# Reading a nanobody interface through its mutations

Target, 2-hydroxy-3-keto-5-methylthiopentenyl-1-phosphate phosphatase from unclassified Ignavibacteriota: MSIKFDDIKVFCDFDGTVTLQDVGNELFKDVEDFEILNKLFIEEKLTIYEYWHKLCSKLPEGTSTEMIREQSRKFEIDPYFNSFVEFCQQNKIKLYIVSDGYDIYINEILGINNIKLPICSNKLLDKGTHLEPEFTYASESCNCYSANCKRNFVLNQSDENTLKIYIGDGYSDFCGAAHCDIIFAKKYLATYCNENSLPHYNFKSFFDVKRILEKKLNDNQFKKRNRATVDSNNAFKYE

Starting nanobody: DVQLQASGGGSVQAGGSLRLSCVASQNLSGFLSVGWYRQVPGSQRERVALIIIGQPTYAGSVEGRFTISRDNAKNSIYLQMNNLKPEDSAVYYCRARRRRNYWGQGTQVTVSS

The two are predicted to dock like this:
Amino acid sequence: MSIKFDDIKVFCDFDGTVTLQDVGNELFKDVEDFEILNKLFIEEKLTIYEYWHKLCSKLPEGTSTEMIREQSRKFEIDPYFNSFVEFCQQNKIKLYIVSDGYDIYINEILGINNIKLPICSNKLLDKGTHLEPEFTYASESCNCYSANCKRNFVLNQSDENTLKIYIGDGYSDFCGAAHCDIIFAKKYLATYCNENSLPHYNFKSFFDVKRILEKKLNDNQFKKRNRATVDSNNAFKYE
Amino acid sequence: DVQLQASGGGSVQAGGSLRLSCVASQNLSGFLSVGWYRQVPGSQRERVALIIIGQPTYAGSVEGRFTISRDNAKNSIYLQMNNLKPEDSAVYYCRARRRRNYWGQGTQVTVSS
């Protein structure tokens, strides 16, 4: 038995998913104490909020958002992402970026590739003498490894009649993906899905994602997942 | 592939100056960071000066005495070292980073008291 739906929405991670590299990590990798702070974060001895505040405080004095935009232009996106965006548009599939990264580099990278999409991300604020993170979509009730609560964004953009598709690769994607009907996963997200018996598709590029979704669309094989619907309804009750 | 050639090391008396140079085989604007590390035998390489996100940054032990710069037209990275101290004696390595690290062969700096 299939659950009915009226629309299809895709929620897509940015760093390491749309881009070939983890842009946030690569931009900050040479900042003083990066390896120590990153280790403490991975070992759960720092929250994501503490991690980014500490890391931003280590930026060279006078670092501006424009300097970060300049460096971000050096990162490449998946060569099939543009055609995937067009596929979504042509089929009235709403595509969202949900990212633990920062507005300034996400907007810049999408902009130089002539891509305009709705984005849920953190902000990096220029305070004149230093940069400061702002976690606009943070939720204290969310136990995800993310300053941006991707689960809450997925739910806020959806209702009971929405077929939800998640595309991601990392730890911050676990909660959001668990609430979606179709999951495309790489790396840590794929491992998580396997360990938790979550049905998913592995992918190397957006060519694979488009191919699979196009086939499902042509064959009328889109199907809501009962567990994702239950999990979404429960999250609303306790939020 | 990226190749880096470091030069300009030598011996100098304490209080003296040296200027290190590093020539890259590719345009420097393609790298996320460029700069200098140093290593004393038996120790790990330590950061001396880097250009990160277009901004110079320095280890505390060299701040105010060393100046990093680059010349994109010559694909070159420089380290001007002033008021040298015996503890600055080390092999100095230039480094450029994109997806991976690229290292120069090193140049010896020896500061005598």
């Amino acid at each position: 038995m299939s659950i009915k739906f009226d629309d299809i929405k895709v929620f897509c991670d940015f760093d390491g998913t749309v881009t070939l590299q983890d842009v946030g990590n690569e931009l900050f990798k040479d900042v003083e104490d990066f390896e120590i702070l990153n280790k403490l974060f991975i070992e759960e001895k720092l929250t994501i909020y503490e991690y980014w505040h500490k890391l931003c405080s280590k930026l060279p004095e006078g670092t501006s958002t424009e300097m970060i935009r300049e460096q971000s232009r050096k990162f490449e996106i998946d060569p099939y992402f543009n055609s995937f965006v067009e596929f979504c548009q042509q089929n009235k599939i709403k595509l969202y970026i949900v990212s633990d990264g920062y507005d300034i580099y996400i907007n810049e990278i999408l902009g130089i590739n002539n891509i305009k999409l709705p984005i849920c991300s953190n902000k990096l604020l220029d305070k004149g003498t230093h940069l400061e993170p702002e976690f606009t979509y943070a939720s204290e009730s969310c136990n995800c490894y993310s300053a941006n609560c991707k689960r809450n964004f997925v739910l806020n953009q959806s209702d009971e009649n929405t077929l939800k598709i998640y595309i991601g690769d990392g730890y911050s994607d676990f909660c959001g993906a668990a609430h979606c009907d179709i999951i495309f996963a790489k790396k840590y997200l794929a491992t998580y899905c396997n360990e938790n018996s979550l049905p998913h598709y592995n992918f190397k590029s957006f060519f694979d994602v488009k191919r699979i979704l196009e086939k499902k669309l042509n064959d009328n094989q889109f199907k809501k997942r009962n567990r994702a619907t239950v999990d979404s309804n429960n999250a609303f009750k306790y939020e | 592939d990226v190749q880096l050639q470091a030069s300009g090391g030598g011996s100098v008396q304490a209080g003296g100056s040296l200027r290190l140079s590093c020539v890259a085989s590719q345009n420097l604007s393609g790298f996320l960071s460029v700069g200098w590390y140093r290593q004393v035998p038996g120790s790990q390489r330590e950061r001396v000066a880097l250009i990160i996100i277009g901004q110079p940054t320095y280890a505390g032990s060299v701040e105010g005495r060393f100046t990093i710069s680059r010349d994109n037209a010559k694909n070159s990275i420089y380290l001007q070292m002033n008021n040298l101290k015996p503890e600055d004696s080390a092999v100095y390595y230039c480094r450029a980073r994109r997806r991976r690290n690229y290292w120069g062969q090193g140049t010896q700096v020896t500061v005598s008291s």

The target site includes helical residues E26 to K29, M67, I68, Q71 and K74, along with loop residues Q21, D30 to E32, L59 to T63 and F75. Numbering runs sequentially along each chain, without an antibody scheme.

Every structure here, and every gain, loss or tie, is a computational estimate rather than a measurement. Mutations are always in the nanobody, and each design is compared with the parent, the best design so far.

## The CDR loops near target P60 and F75

Q: In CDR1, S29 hydrogen-bonds to target K74 through its backbone. I52 in CDR2 packs against target D30, V31 and P60, and R99 in CDR3 against target Q21. What do S29T, I52Y and R99I do together?

A: They are predicted to strengthen binding, and this design becomes the parent. T29 has no lasting contact. Y52 adds target L59 and a hydrogen bond to the target L27 backbone, while I99 adds target K74 and F75. Broader nonpolar packing may help, though no single mutation can take the credit.

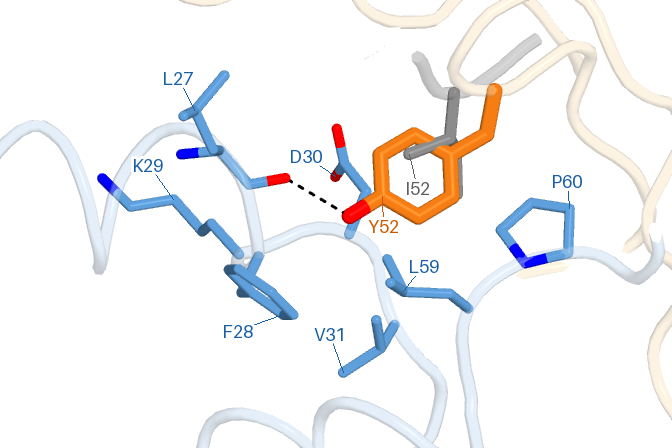
I52Y near target L27, D30, V31, L59 and P60, with the old side chain gray, the new one orange and target residues blue. Here and below, any dashes link polar atoms that lie close in one sampled model; some don't hold up in repeat predictions, and the text doesn't count them.

Q: I99 now rests against target Q21, K74 and F75. How does I99T compare?

A: Predicted affinity is lower, so I99 stays. Threonine still reaches K74 and F75, and its backbone hydrogen-bonds to Q21. A smaller, more polar side chain probably suits the F75 ring less well.

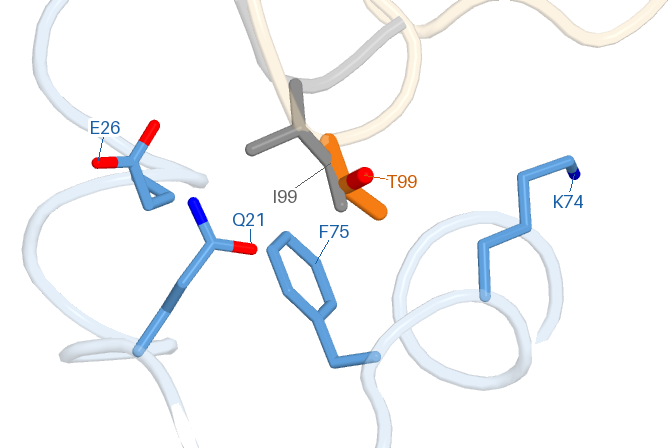
I99T beside target Q21, E26, K74 and F75.

## Around target L27 and D30

Q: Y52 sits in the pocket formed by target L27, D30, V31, L59 and P60. R97 in CDR3 makes salt bridges with target E26 and D30 and hydrogen-bonds to the E26 backbone, despite the positive target K29 nearby. What follows from Y52L with R97K?

A: Predicted binding is much weaker, and no reliable bound arrangement emerges. Lysine keeps the charge but may not span both acids as arginine's broad tip does. This pair cannot separate the two effects.

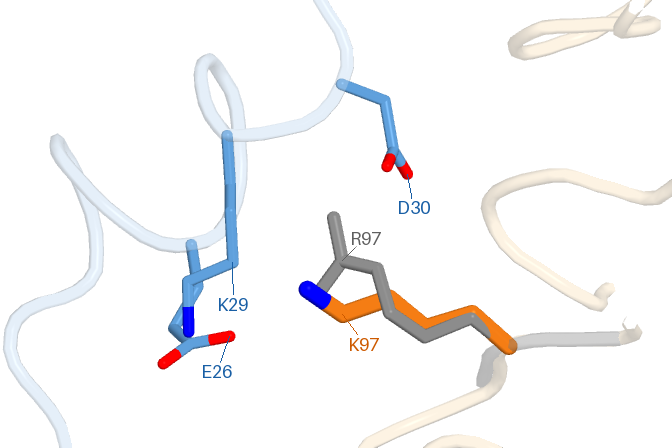
R97K overlaid on the parent's pose, near target E26, K29 and D30.

Q: L32 in CDR1 packs against target L27 and Q71. What if L32S accompanies Y52L in the P60 pocket?

A: The pair is expected to hurt greatly. S32 keeps Q71, adding a backbone hydrogen bond, but leaves L27. L52 retains target D30, V31 and P60 while losing L27 and L59. Uncovering the nonpolar L27 may be the cost.

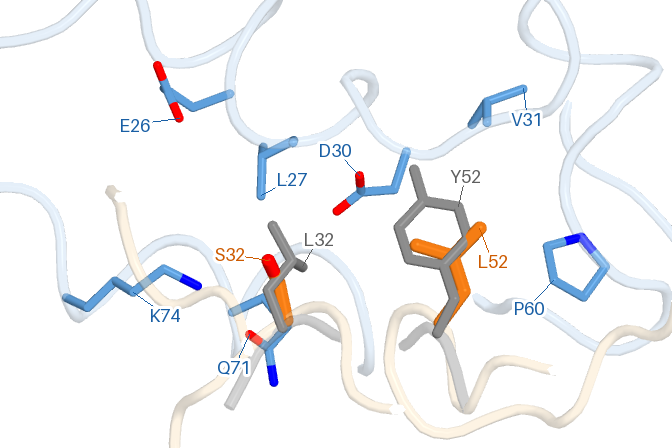
Y52L and L32S among target E26, L27, D30, V31, P60, Q71 and K74.

Q: S33 in CDR1 hydrogen-bonds to target D30, while Y52 and Q55 in CDR2 both touch target P60. How do S33Y, Y52K and Q55F fare?

A: Predicted binding is sharply reduced, and the complex cannot be placed with confidence. A ring at 33 could crowd D30, and lysine at 52 would bring charge into a largely nonpolar pocket, but the cause is unresolved.

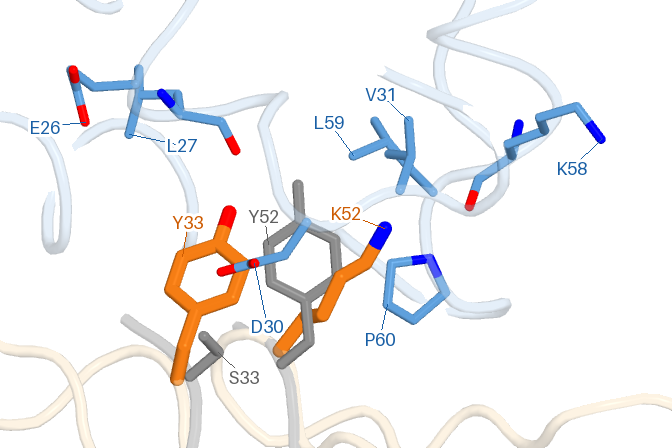
Y52K and S33Y overlaid on the parent's pose, near target L27, D30, V31, L59 and P60.

Q: L50 in CDR2 leans on target D30. What is the effect of L50F alone?

A: It is predicted to weaken binding greatly, leaving no dependable pose. The rigid ring may be too bulky beside D30, which nanobody S33, R95 and R97 also engage.

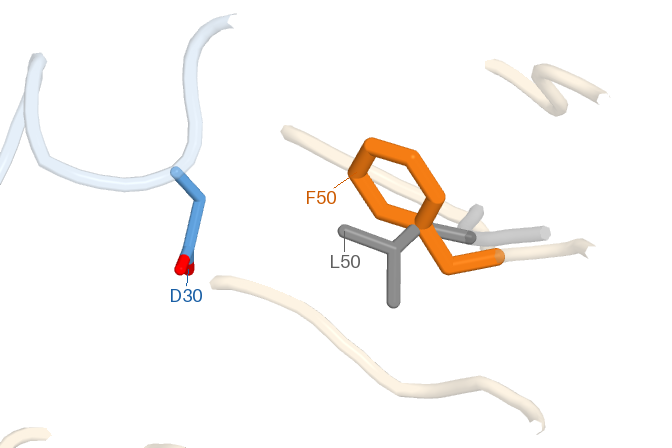
L50F beside target D30.

Q: Y52 contacts the target's P60 pocket, and I99 its F75 patch. What happens with Y52K and I99H?

A: Predicted affinity is far lower, and the binding geometry is uncertain. Both mutations put more polar groups against nonpolar surfaces, so either could be responsible.

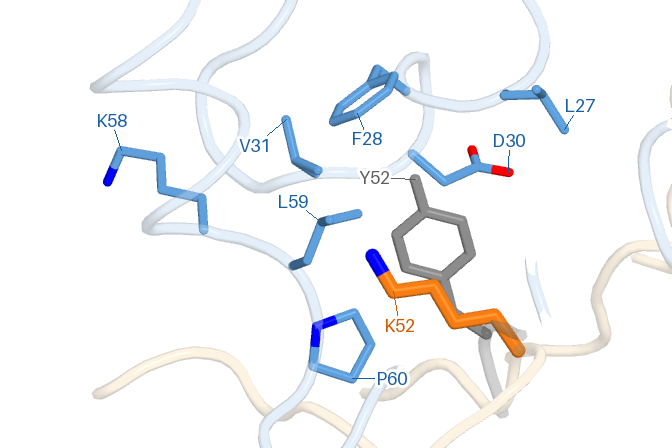
Y52K overlaid on the parent's pose, near target L27, D30, V31, L59 and P60.

## The target helix from M67 to K74

Q: I53 in CDR2 packs against target T63 and M67. What does I53F change?

A: Predicted binding is improved, and F53 joins the parent. The ring keeps both contacts and extends to target L59, I68 and Q71, while the backbones of nanobody G30 and L32 gain hydrogen bonds to Q71. The larger side chain probably fills a hydrophobic hollow more completely.

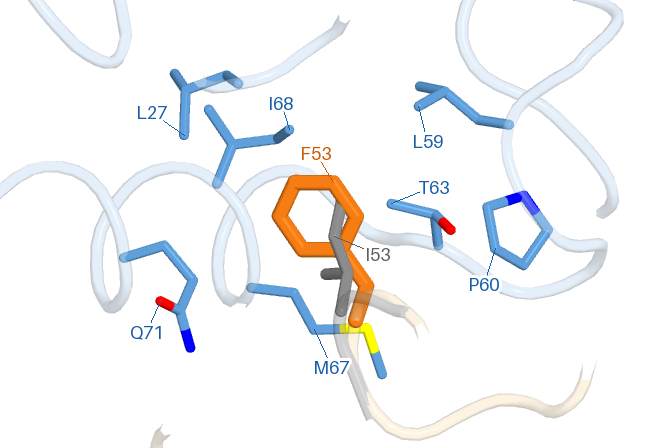
I53F among target L27, L59, P60, T63, M67, I68 and Q71.

Q: Y58 in CDR2 only grazes target E32. R98 in CDR3 packs against target K74, which shares its positive charge. Where do Y58E and R98I lead?

A: Predicted affinity is higher, and both carry forward. E58 makes no persistent contact, while I98 still packs against K74. Relief of charge repulsion is a plausible reason, although neither mutation is tested alone.

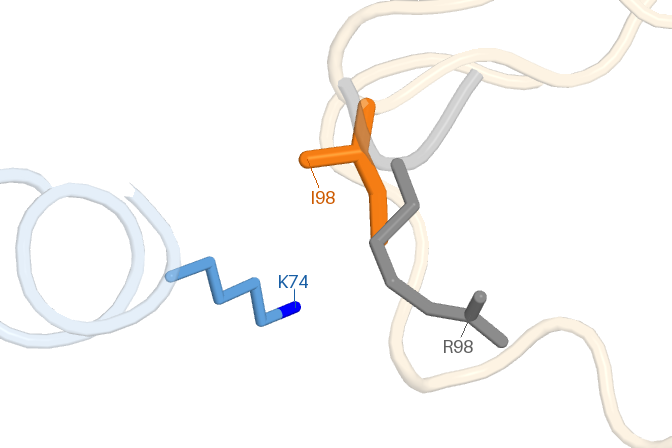
R98I beside target K74.

Q: F31 in CDR1 brushes target Q71 and K74. Does F31I matter?

A: It is expected to hurt, so F31 stays. I31 is just as marginal at the interface. Nanobody I98 loses target K74, while nanobody G30 gains a backbone hydrogen bond to Q71. These shifts do not clearly explain the result.

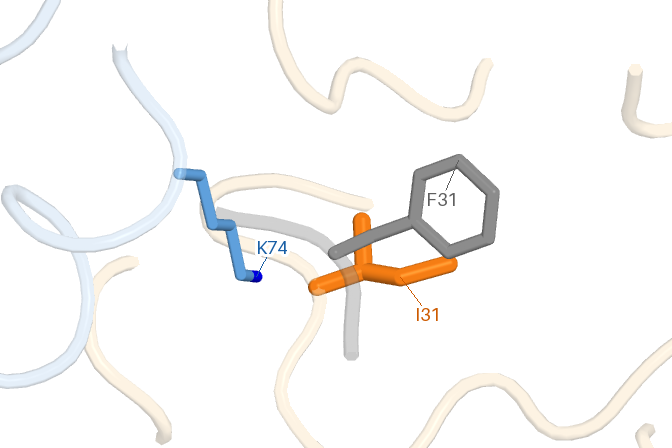
F31I near target K74.

## The acidic patch and the P60 loop

Q: R95 in CDR3 forms a salt bridge with target D30, and I99 packs against target Q21 and F75. What comes of R95E with I99M?

A: Predicted binding is far weaker. E95 has no stable partner, and framework R47 switches its salt bridge from target E32 to D30. M99 packs against target K74 and F75, with a backbone hydrogen bond to Q21. Reversing the charge near D30 is the likelier cause, though it is not isolated.

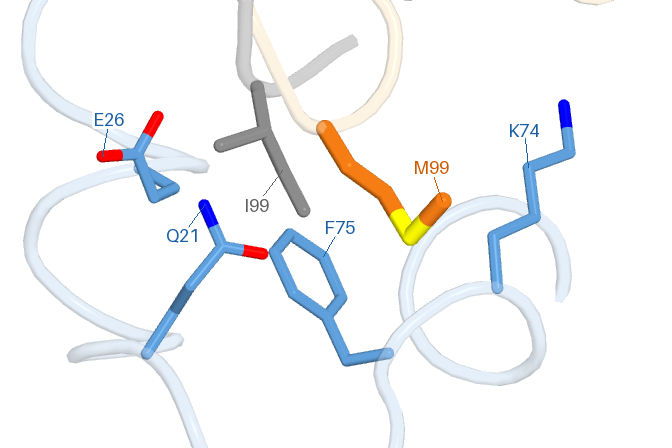
I99M beside target Q21, E26, K74 and F75.

Q: In the current parent, Y52 hydrogen-bonds to the backbone of target L27 and F28 and packs against target D30, V31, L59 and P60. What does Y52L do by itself?

A: Predicted binding is essentially unchanged, and the parent keeps Y52. Leucine gives up the hydrogen bonds and L59 but retains the other packing, while nanobody F53 picks up F28 and loses target M67. The hydroxyl thus seems dispensable here. That points toward R97K and L32S in the earlier pairs, although their parent was different.

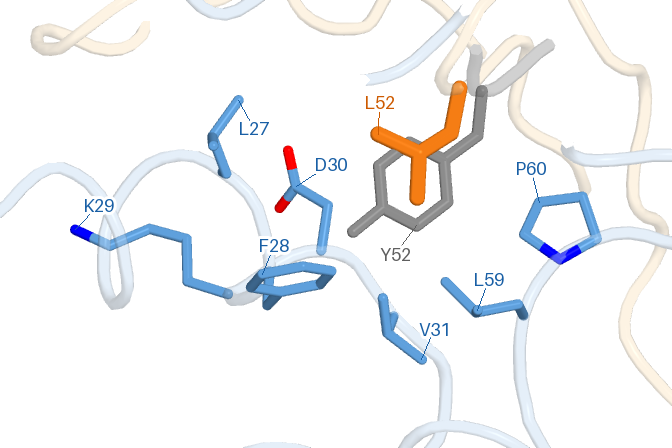
Y52L near target L27, F28, D30, V31, L59 and P60.

Q: T57 in CDR2 lies against target P60. How about T57N?

A: Predicted affinity is about the same, and T57 is retained. N57 also touches P60, though nanobody Q55 loses target M67. Either small polar residue seems adequate here.

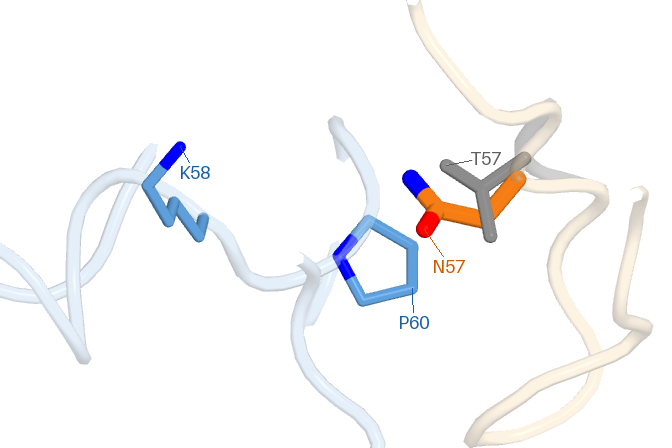
T57N near target K58 and P60.

Q: Y52 occupies the target's P60 pocket, R97 bridges target E26 and D30, and I99 covers target F75. What do Y52K, R97K and I99H yield?

A: They are predicted to weaken binding severely, with no trustworthy pose. Each has appeared in another design with a large predicted loss, but never alone, so their shares remain unknown.

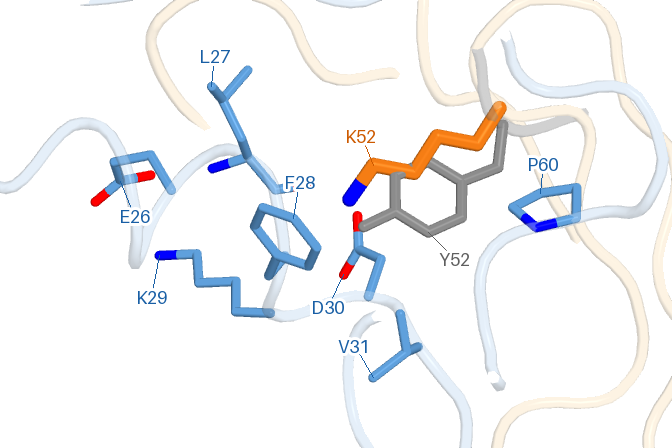
Y52K overlaid on the parent's pose, near target E26 to V31 and P60.

Q: L32 touches target L27 and Q71, and R97 pairs with target E26 and D30. What is the outcome of L32Y plus R97H?

A: Predicted binding is greatly reduced, and the model settles on no convincing complex. Histidine is shorter than arginine and mostly neutral, so it would probably lose the salt bridges. Tyrosine may also fit poorly at 32.

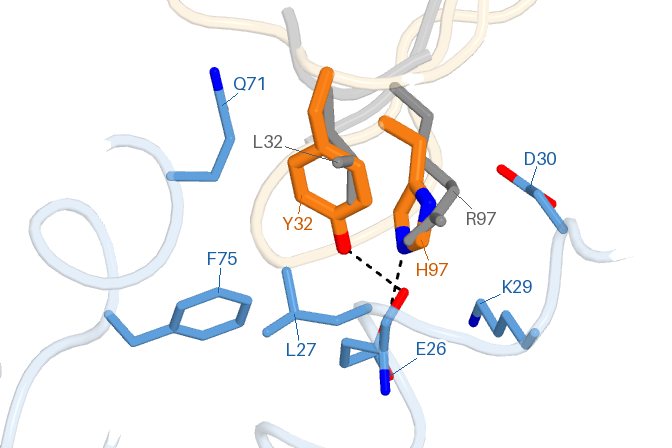
R97H and L32Y near target E26, L27, K29, D30, Q71 and F75.

Q: L50 now only skims target D30, while Y52 hydrogen-bonds to the target backbone at L27 and F28. How do L50E and Y52F fare?

A: Predicted affinity is much lower. E50 brings a negative charge close to D30, and F52 keeps the tyrosine's packing without its hydrogen bonds. Since leucine is tolerated at 52, repulsion from E50 is the more likely explanation.

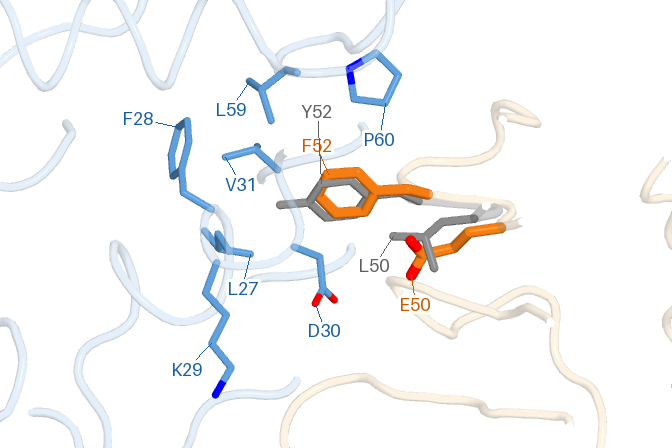
Y52F and L50E near target L27, F28, D30, V31, L59 and P60.

## What this target wants

The best design carries S29T, I52Y, I53F, Y58E, R98I and R99I. Its interface is modelled with confidence, and its predicted binding is far stronger than that of the starting nanobody.

Final sequence: DVQLQASGGGSVQAGGSLRLSCVASQNLTGFLSVGWYRQVPGSQRERVALIYFGQPTEAGSVEGRFTISRDNAKNSIYLQMNNLKPEDSAVYYCRARIIRNYWGQGTQVTVSS

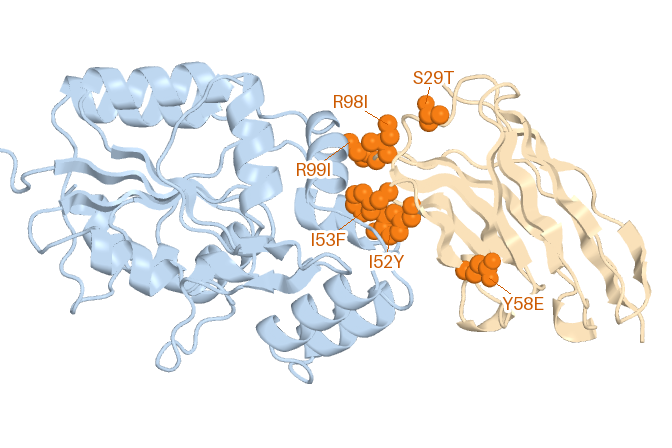
The final complex, with the target pale blue, the nanobody pale orange and side chains that differ from the start as orange spheres.

The predictions favor a polar center flanked by hydrophobic packing. At the center, nanobody R95 and S33 engage target D30, R97 spans target E26 and D30, and R47 pairs with target E32. Every design that replaces R95 or R97 has much weaker predicted binding, although each includes other mutations.

On the flanks, the clearest predicted gain from a single mutation is phenylalanine at nanobody position 53, against target L59, M67 and I68. The models also favor leucine at 32 against target L27, tyrosine or leucine at 52 against target V31 and P60, and isoleucine at 99 against target F75. An uncharged residue at 98 appears to suit target K74, and position 57 accepts threonine or asparagine.

The predictions argue against phenylalanine at 50, threonine at 99 and isoleucine at 31. Less directly, they discourage lysine at 52 and acidic side chains at 50 or 95, near target D30.